User: How does a small protein grip a site where exposed strand edges and greasy patches lie among charged side chains? My target is a ribosomal subunit interface protein from Staphylothermus.

Target: MRKTRIKTLNLNLEEIKLEDLANIIEYVEEHVREYLEQVLPPKSEYDIIVKITHEGDKITLFLDIGVKAGYIDIMNYNKILGDAINEARRIFERELRKYKQVEKVSTQ

Starting minibinder: MKIILIYRKRTKGGIIIILLIAINFKKKYTKKEKFLLFLKKIFLKEVDEERKKEGFIPKKFKYEIIKN

Predicted complex (target, then binder):
Amino acid sequence: MRKTRIKTLNLNLEEIKLEDLANIIEYVEEHVREYLEQVLPPKSEYDIIVKITHEGDKITLFLDIGVKAGYIDIMNYNKILGDAINEARRIFERELRKYKQVEKVSTQ
Amino acid sequence: MKIILIYRKRTKGGIIIILLIAINFKKKYTKKEKFLLFLKKIFLKEVDEERKKEGFIPKKFKYEIIKN
């Protein structure tokens, strides 16, 4: 089941270029991967898809993470995946806040 | 303008697939752009089916940030 979250931020979206989106998407994937490698047992497998869509006045992150269960009864994969999603959300927001719209300094 | 980027990586020791699709949306899509969007949809559907077959536990999340 997909979970959707919406947040309003004052971002200067026109400053975000294709190269910046590529860097953000790689950074998000990297942190999710590192988190999973820290918490998953040996022999675990994962498959991470990160999609970013930039549509004028909104930017959307899609995460699609799969984890292959090991041979042990794993009861907390949903919690681990939820935590990985929270990590990705945090990183995504942090990177986007670099483009936060700065109040213009009045020069008259 | 609309930009869509998709990035996929699978685990250590497995096959790493990096799929990067950038499409600039203006007024009308050419036949090539429509075909690329169709391929993207098929690709994601095939990933879902592949994961089910291999026993992956999936989790999907959508996070929209809206200006003002």
């Amino acid at each position: 089941m997909r979970k959707t979250r919406i947040k309003t931020l004052n971002l200067n979206l026109e400053e975000i270029k294709l190269e910046d989106l590529a860097n953000i998407i790689e950074y998000v994937e990297e942190h999710v991967r590192e988190y999973l490698e820290q918490v998953l047992p040996p022999k675990s497998e994962y498959d991470i898809i990160v999609k970013i869509t930039h549509e004028g006045d909104k930017i959307t992150l899609f995460l699609d993470i799969g984890v292959k269960a090991g041979y042990i009864d794993i009861m907390n994969y949903n919690k681990i995946l939820g935590d990985a999603i929270n990590e990705a959300r945090r990183i995504f927001e942090r990177e986007l806040r670099k483009y936060k719209q700065v109040e213009k300094v009045s020069t008259q | 303008m609309k930009i869509i980027l998709i990035y996929r990586k699978r685990t250590k020791g497995g096959i790493i697939i990096i799929l990067l699709i950038a499409i600039n949306f203006k007024k009308k899509y050419t036949k090539k752009e429509k075909f690329l969007l169709f391929l993207k949809k098929i690709f994601l559907k095939e990933v879902d089916e592949e994961r089910k077959k291999e026993g992956f536990i999936p989790k999907k999340f959508k996070y929209e940030i809206i200006k003002n």

Expert: It has to pair backbones, cover hydrophobic surface and accommodate those charges all at once. In the starting model, the binder's first and third strands pair with target strands, while its helix lies across the sheet. All structures and changes in binding here are computed predictions, not measurements. Each design is compared with the reference, the best so far.

User: What do L5H and E64T do? Binder Leu5 packs against target Leu18, Leu21 and Ala22, and Glu64 forms a salt bridge with target Lys58.

Expert: The ranking hardly moves. Histidine only grazes the target, while threonine keeps the backbone pairing and hydrogen-bonds to target Thr60. Gains and losses may cancel.

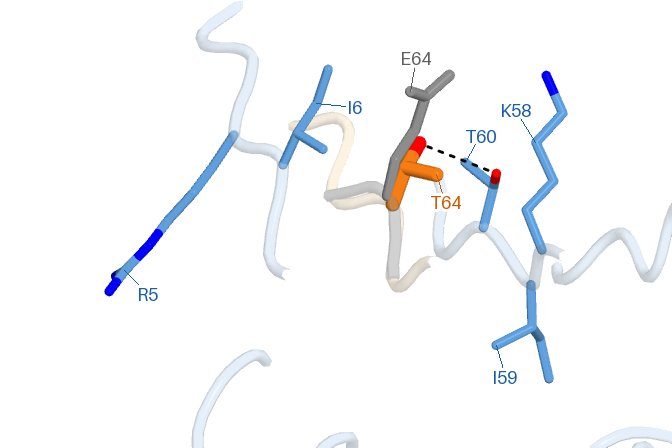
E64T near target Ile6, Lys58 and Thr60, with the old side chain gray, the new one orange and target residues blue. In every panel, a dashed line is a polar contact in that particular model; the description keeps to bonds found in a majority of the models.

User: And F61Y with Y63I? On the third strand, binder Phe61 touches target Leu63, Ile85 and Arg89, and Tyr63 touches target Phe92 and hydrogen-bonds to Glu93.

Expert: This design ranks about level. The bond to Glu93 goes, but both replacements keep their strand pairing and much of the packing, which may be enough.

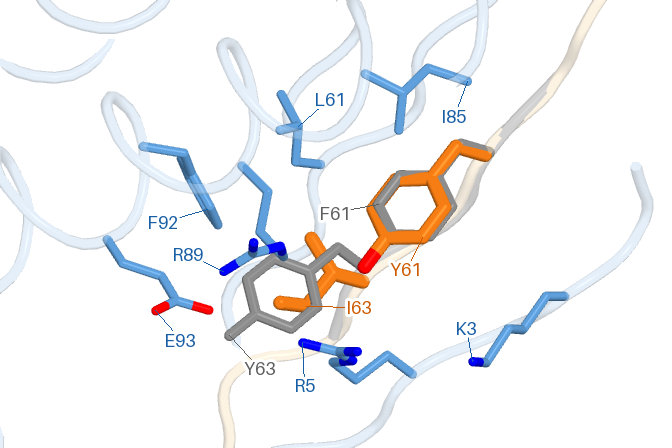
F61Y and Y63I beside target Ile85, Arg89, Phe92 and Glu93.

User: What about L5A with R51G? Binder Leu5 sits against the target helix at Leu21, and Arg51 reaches from the binder's helix to salt-bridge target Asp47 and Asp64.

Expert: The modelled interaction gets much weaker. Both small residues make only glancing contact. Lost packing, lost salt bridges and glycine's tendency to loosen helices could all contribute.

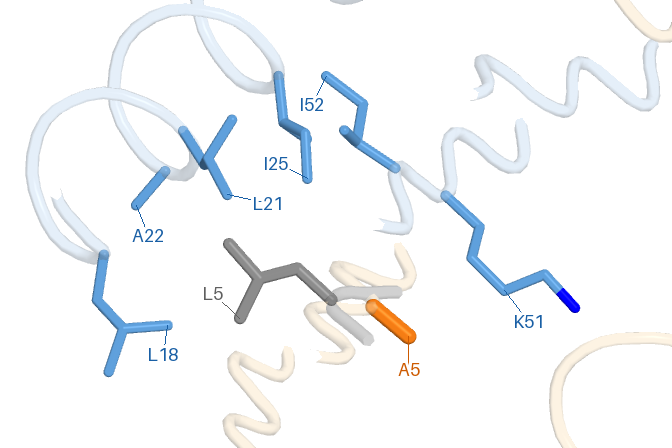
L5A near target Leu18, Leu21 and Ala22.

User: Take K60E and K67R. Binder Lys60 lies against target Arg2 and Asp64, and Lys67 salt-bridges target Glu14.

Expert: That pair ranks lower. Arginine preserves the contacts of Lys67, whereas the new glutamate puts negative charge beside target Asp64. Repulsion is plausible, though neither mutation is tested alone.

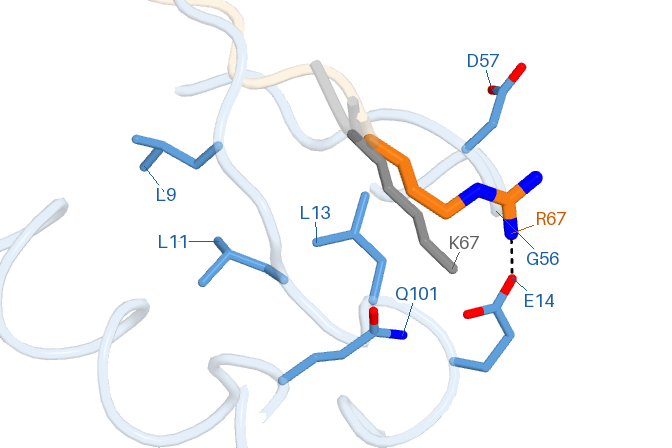
K67R with target Leu13, Glu14 and Asp57.

User: Does Y63F matter? Binder Tyr63 rests on target Arg89 and Phe92 and hydrogen-bonds to Glu93.

Expert: Predicted binding is essentially unchanged. The ring stays packed without that bond, so the hydroxyl seems dispensable.

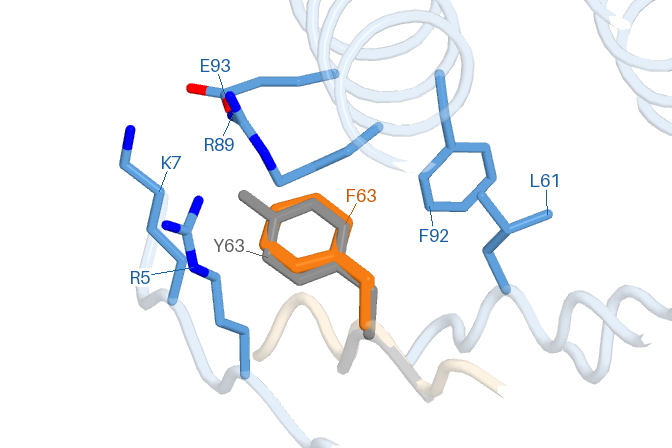
Y63F among target Arg89, Phe92 and Glu93.

User: How about I4E and K12D? Binder Ile4 touches target Lys51, while Lys12, in a loop, has no lasting contact.

Expert: There is no clear change in rank. Glutamate gains a salt bridge to target Lys51 and a hydrogen bond to Thr53, and the aspartate stays free. Binder Lys2 loses its bridge to target Glu55, perhaps offsetting the gain.

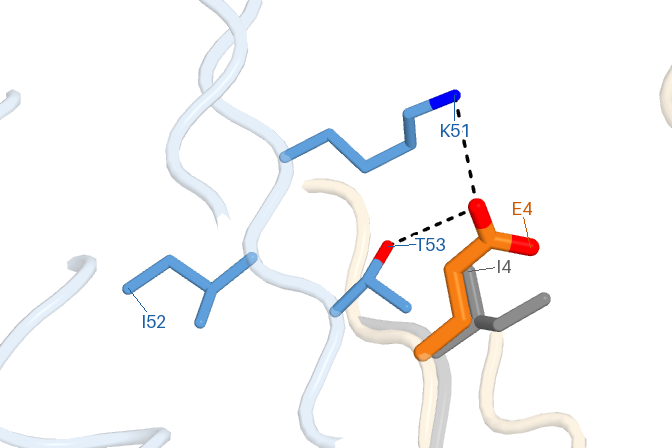
I4E beside target Lys51 and Thr53.

User: And K12V, at that same unengaged loop position?

Expert: The modelled interaction holds steady. Valine touches target Glu45, but a peripheral contact like this probably adds little.

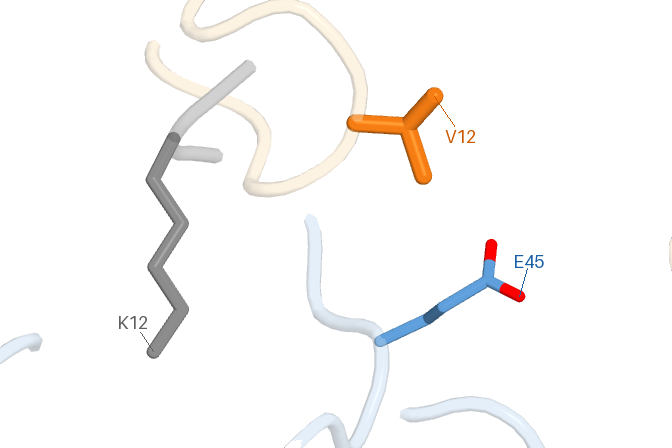
K12V near target Glu45, with the old binder overlaid on the new pose.

User: What happens with D48N and K59F? Binder Asp48 sits close to the like-charged target Asp64, and Lys59 packs on target Leu81 and Ile85.

Expert: The design ties with the reference. Asparagine makes no stable contact, and phenylalanine covers the same patch as lysine. Lysine's hydrocarbon stem may already serve well there.

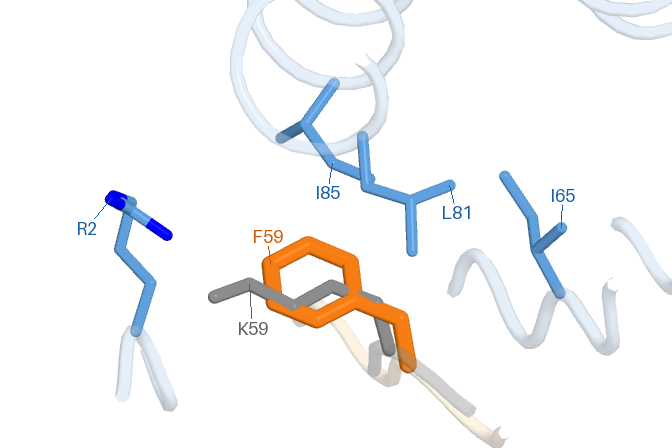
K59F against target Leu81 and Ile85.

User: What of A22N? Binder Ala22, on the second strand, has no steady target contact.

Expert: It ranks much the same, probably because asparagine also stays clear of the target.

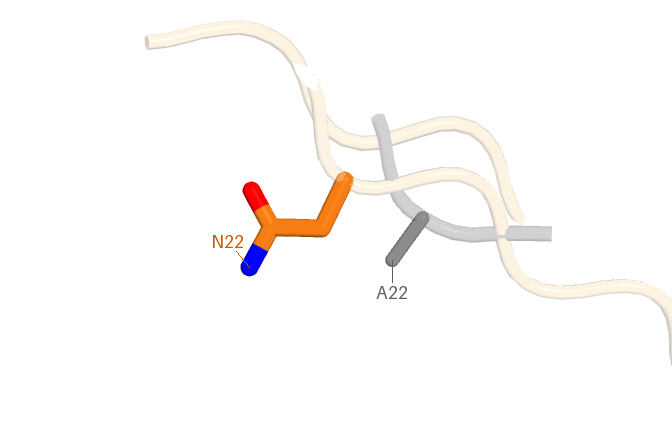
A22N, with the old binder overlaid on the new pose and no target residue close enough to draw.

User: And Y7R? Binder Tyr7 packs on target Ile25, Glu26 and Glu29, and its backbone pairs with Val50.

Expert: The modelled interaction gets stronger, and this design becomes the reference. Arginine salt-bridges target Asp47 and packs on Ile49, on the opposite face of the sheet. The first strand appears to slip by one residue, swapping which side chains face the target helix: binder Lys2 now reaches target Leu18, and Arg10 reaches Glu37. The gain may owe as much to this new register as to the arginine's salt bridge.

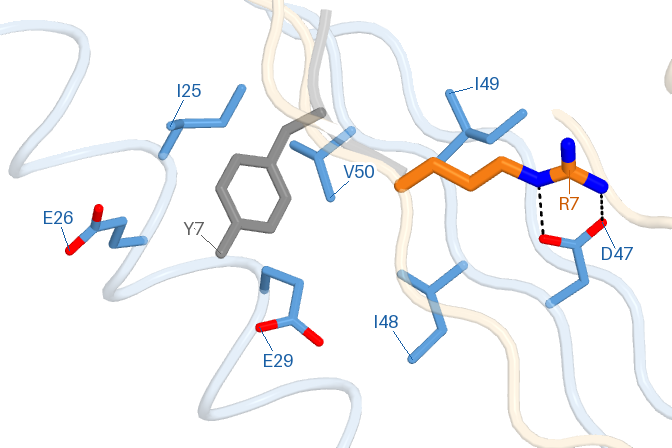
Y7R with target Ile25, Glu29, Asp47 and Ile49.

User: With Arg7 in place, what do R10W and I57E do? Binder Arg10 salt-bridges target Glu37 and packs on Tyr46, and Ile57 touches target Ala69 and Tyr77.

Expert: The design ranks far lower. Tryptophan packs on target Arg33 and Tyr46 but cannot supply the salt bridge, and glutamate brings charge to a largely nonpolar patch. Either could be costly.

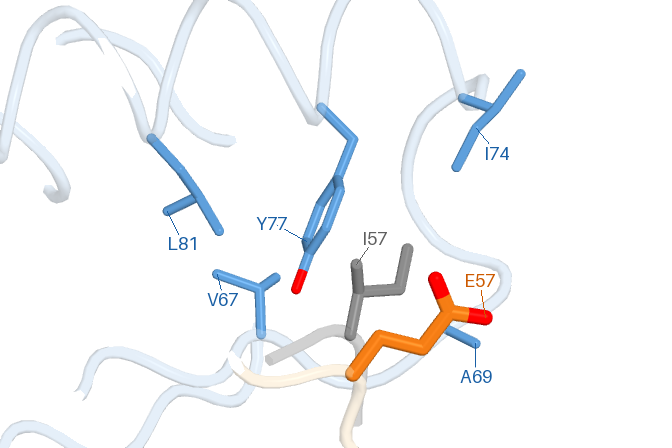
I57E near target Ala69, Ile74 and Tyr77.

User: How do K40V and Y63F fare together? Lys40, in the binder's helix, is near target Lys51, and Tyr63 packs on target Phe92 and hydrogen-bonds to Glu93.

Expert: They rank higher and join Y7R in the reference. Valine just brushes target Lys51, removing a like-charge pairing, and phenylalanine keeps the ring's packing. Since Y63F alone was neutral earlier, relieved repulsion is an attractive explanation, but K40V is never isolated.

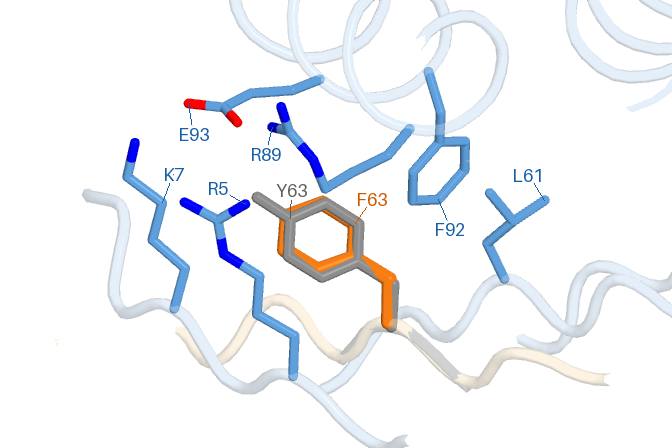
Y63F beside target Arg5, Arg89 and Phe92.

User: What about K62Y? Binder Lys62 lies over target Arg2, Thr4, Thr60 and Phe62.

Expert: Predicted binding stays about where it was. Tyrosine retains the backbone bonds and most of the packing, suggesting that the charge is not essential.

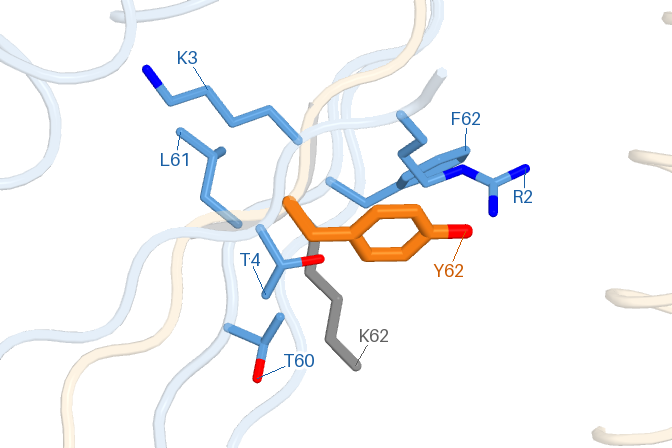
K62Y over target Arg2, Thr4 and Phe62.

User: And R10L, replacing the binder arginine that meets target Glu37 and Tyr46?

Expert: The modelled interaction gets weaker. Leucine touches target Asp47 instead, losing the salt bridge and the backbone bond to Tyr46. The tryptophan design also lacked that bridge, so it probably helps anchor this end of the strand.

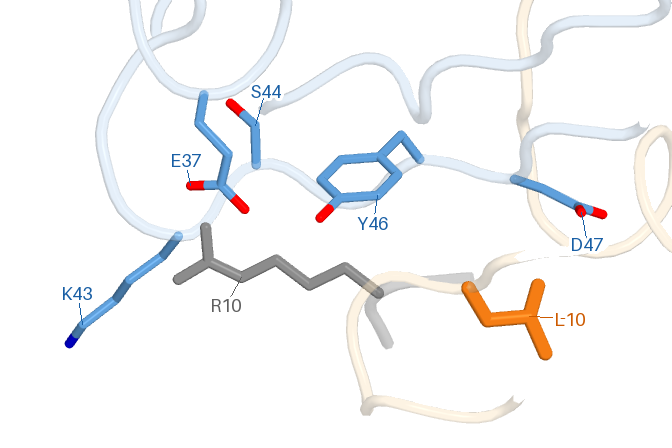
R10L with target Glu37, Tyr46 and Asp47.

User: What does R51P do? Binder Arg51 holds target Asp47 and Asp64 through salt bridges and hydrogen bonds to their backbones.

Expert: It ranks lower. Proline makes no lasting contact and may distort the helix. Binder Lys52 moves in to bridge target Asp47, apparently an incomplete substitute.

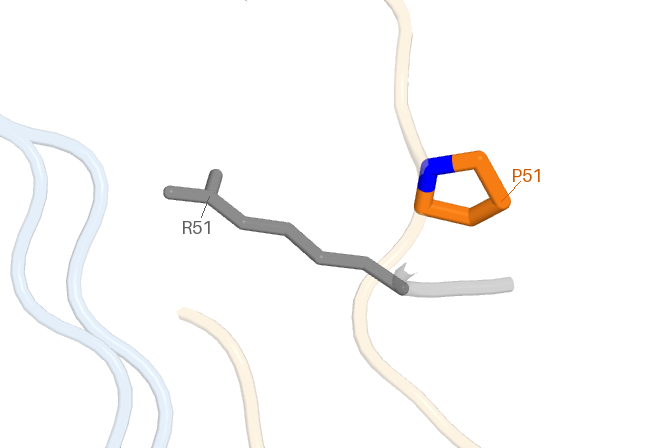
R51P, with the old binder overlaid on the new pose and no target residue near enough to draw.

User: Consider R7Q and F61Y. Binder Arg7 meets target Asp47 and Ile49, and Phe61 packs on target Leu63, Ile85 and Arg89.

Expert: Together they weaken the modelled interaction. Tyrosine hydrogen-bonds to target Arg89 but leaves the side chain of Leu63. Glutamine touches target Ile25 and pairs with Val50, as Tyr7 did, suggesting a return to the original register. That is the likelier cause, since an earlier design tolerated F61Y, though the two are not separated here.

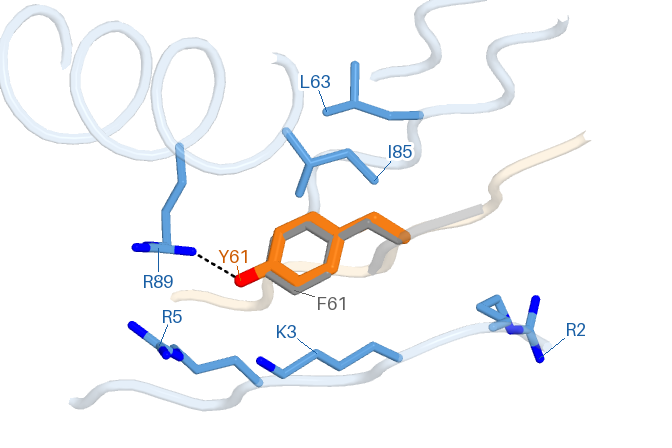
F61Y near target Leu63, Ile85 and Arg89.

User: And R51V, at the binder arginine spanning target Asp47 and Asp64?

Expert: The ranking drops sharply. Valine touches both aspartates and target Ile49 but offers neither charge nor side-chain hydrogen bonds. Every design lacking Arg51 ranks lower, so this acidic pair appears to need a positive partner. Proline's smaller penalty may reflect the help from binder Lys52.

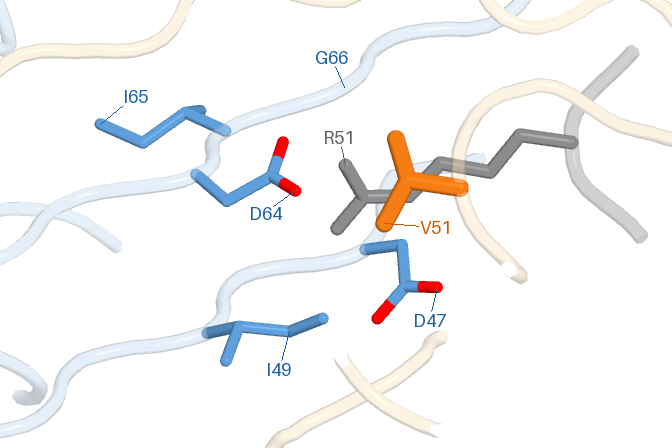
R51V facing target Asp47, Ile49 and Asp64.

User: What about K2Q with I4Y? Binder Lys2 packs on target Lys17, Leu18 and Leu21, and Ile4 on target Leu21, Ala22 and Ile25.

Expert: This design ranks lower. Glutamine makes only faint contact, tyrosine turns to hydrogen-bond with target Lys51, and both positions lose their backbone pairing. Binder Met1 takes over the patch Lys2 covered. The strand seems to shift again, perhaps because tyrosine fits poorly against the helix, though either mutation could be responsible.

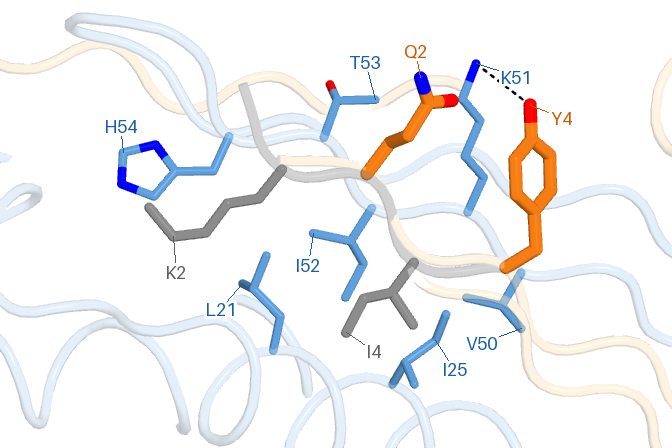
K2Q and I4Y near target Leu21, Ile25, Lys51 and Thr53.

User: Which design is best overall, and what does this target want?

Expert: The best carries Y7R, K40V and Y63F. It ranks far above the start, with a confidently predicted interface.

Final sequence: MKIILIRRKRTKGGIIIILLIAINFKKKYTKKEKFLLFLVKIFLKEVDEERKKEGFIPKKFKFEIIKN

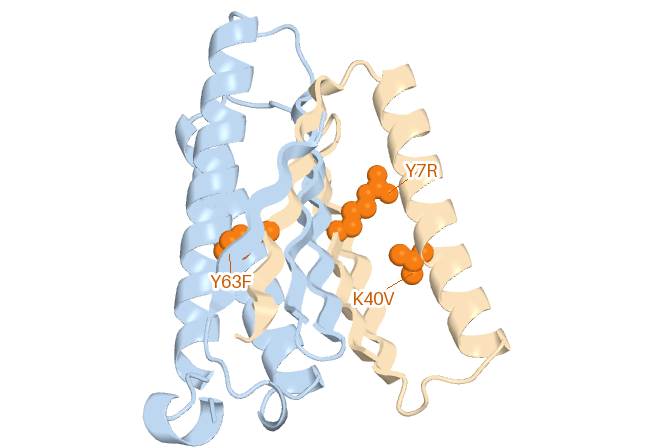
The final complex, with the target pale blue, the binder pale orange and the mutated side chains as orange spheres.

The predictions favor two paired binder strands with well-placed positive charge. On the first, they favor Arg7 at target Asp47 and Arg10 at Glu37, in a register that sets the aliphatic binder residues Ile4 and Ile6 against the target helix around Ile25. From the binder's helix, they favor Arg51 between target Asp47 and Asp64, and possibly an uncharged residue at position 40, near target Lys51.

Along the third strand, hydrophobic side chains at binder positions 57, 61, 63 and 65 cover the target surface from Tyr77 to Leu96. Positions 12, 22, 59, 62 and 63 tolerate the substitutions tried. The predictions argue against replacing the binder's arginines at 7, 10 and 51 with uncharged residues and, less certainly because these come in pairs, against acidic residues at 57 or 60 and a bulky ring at 4.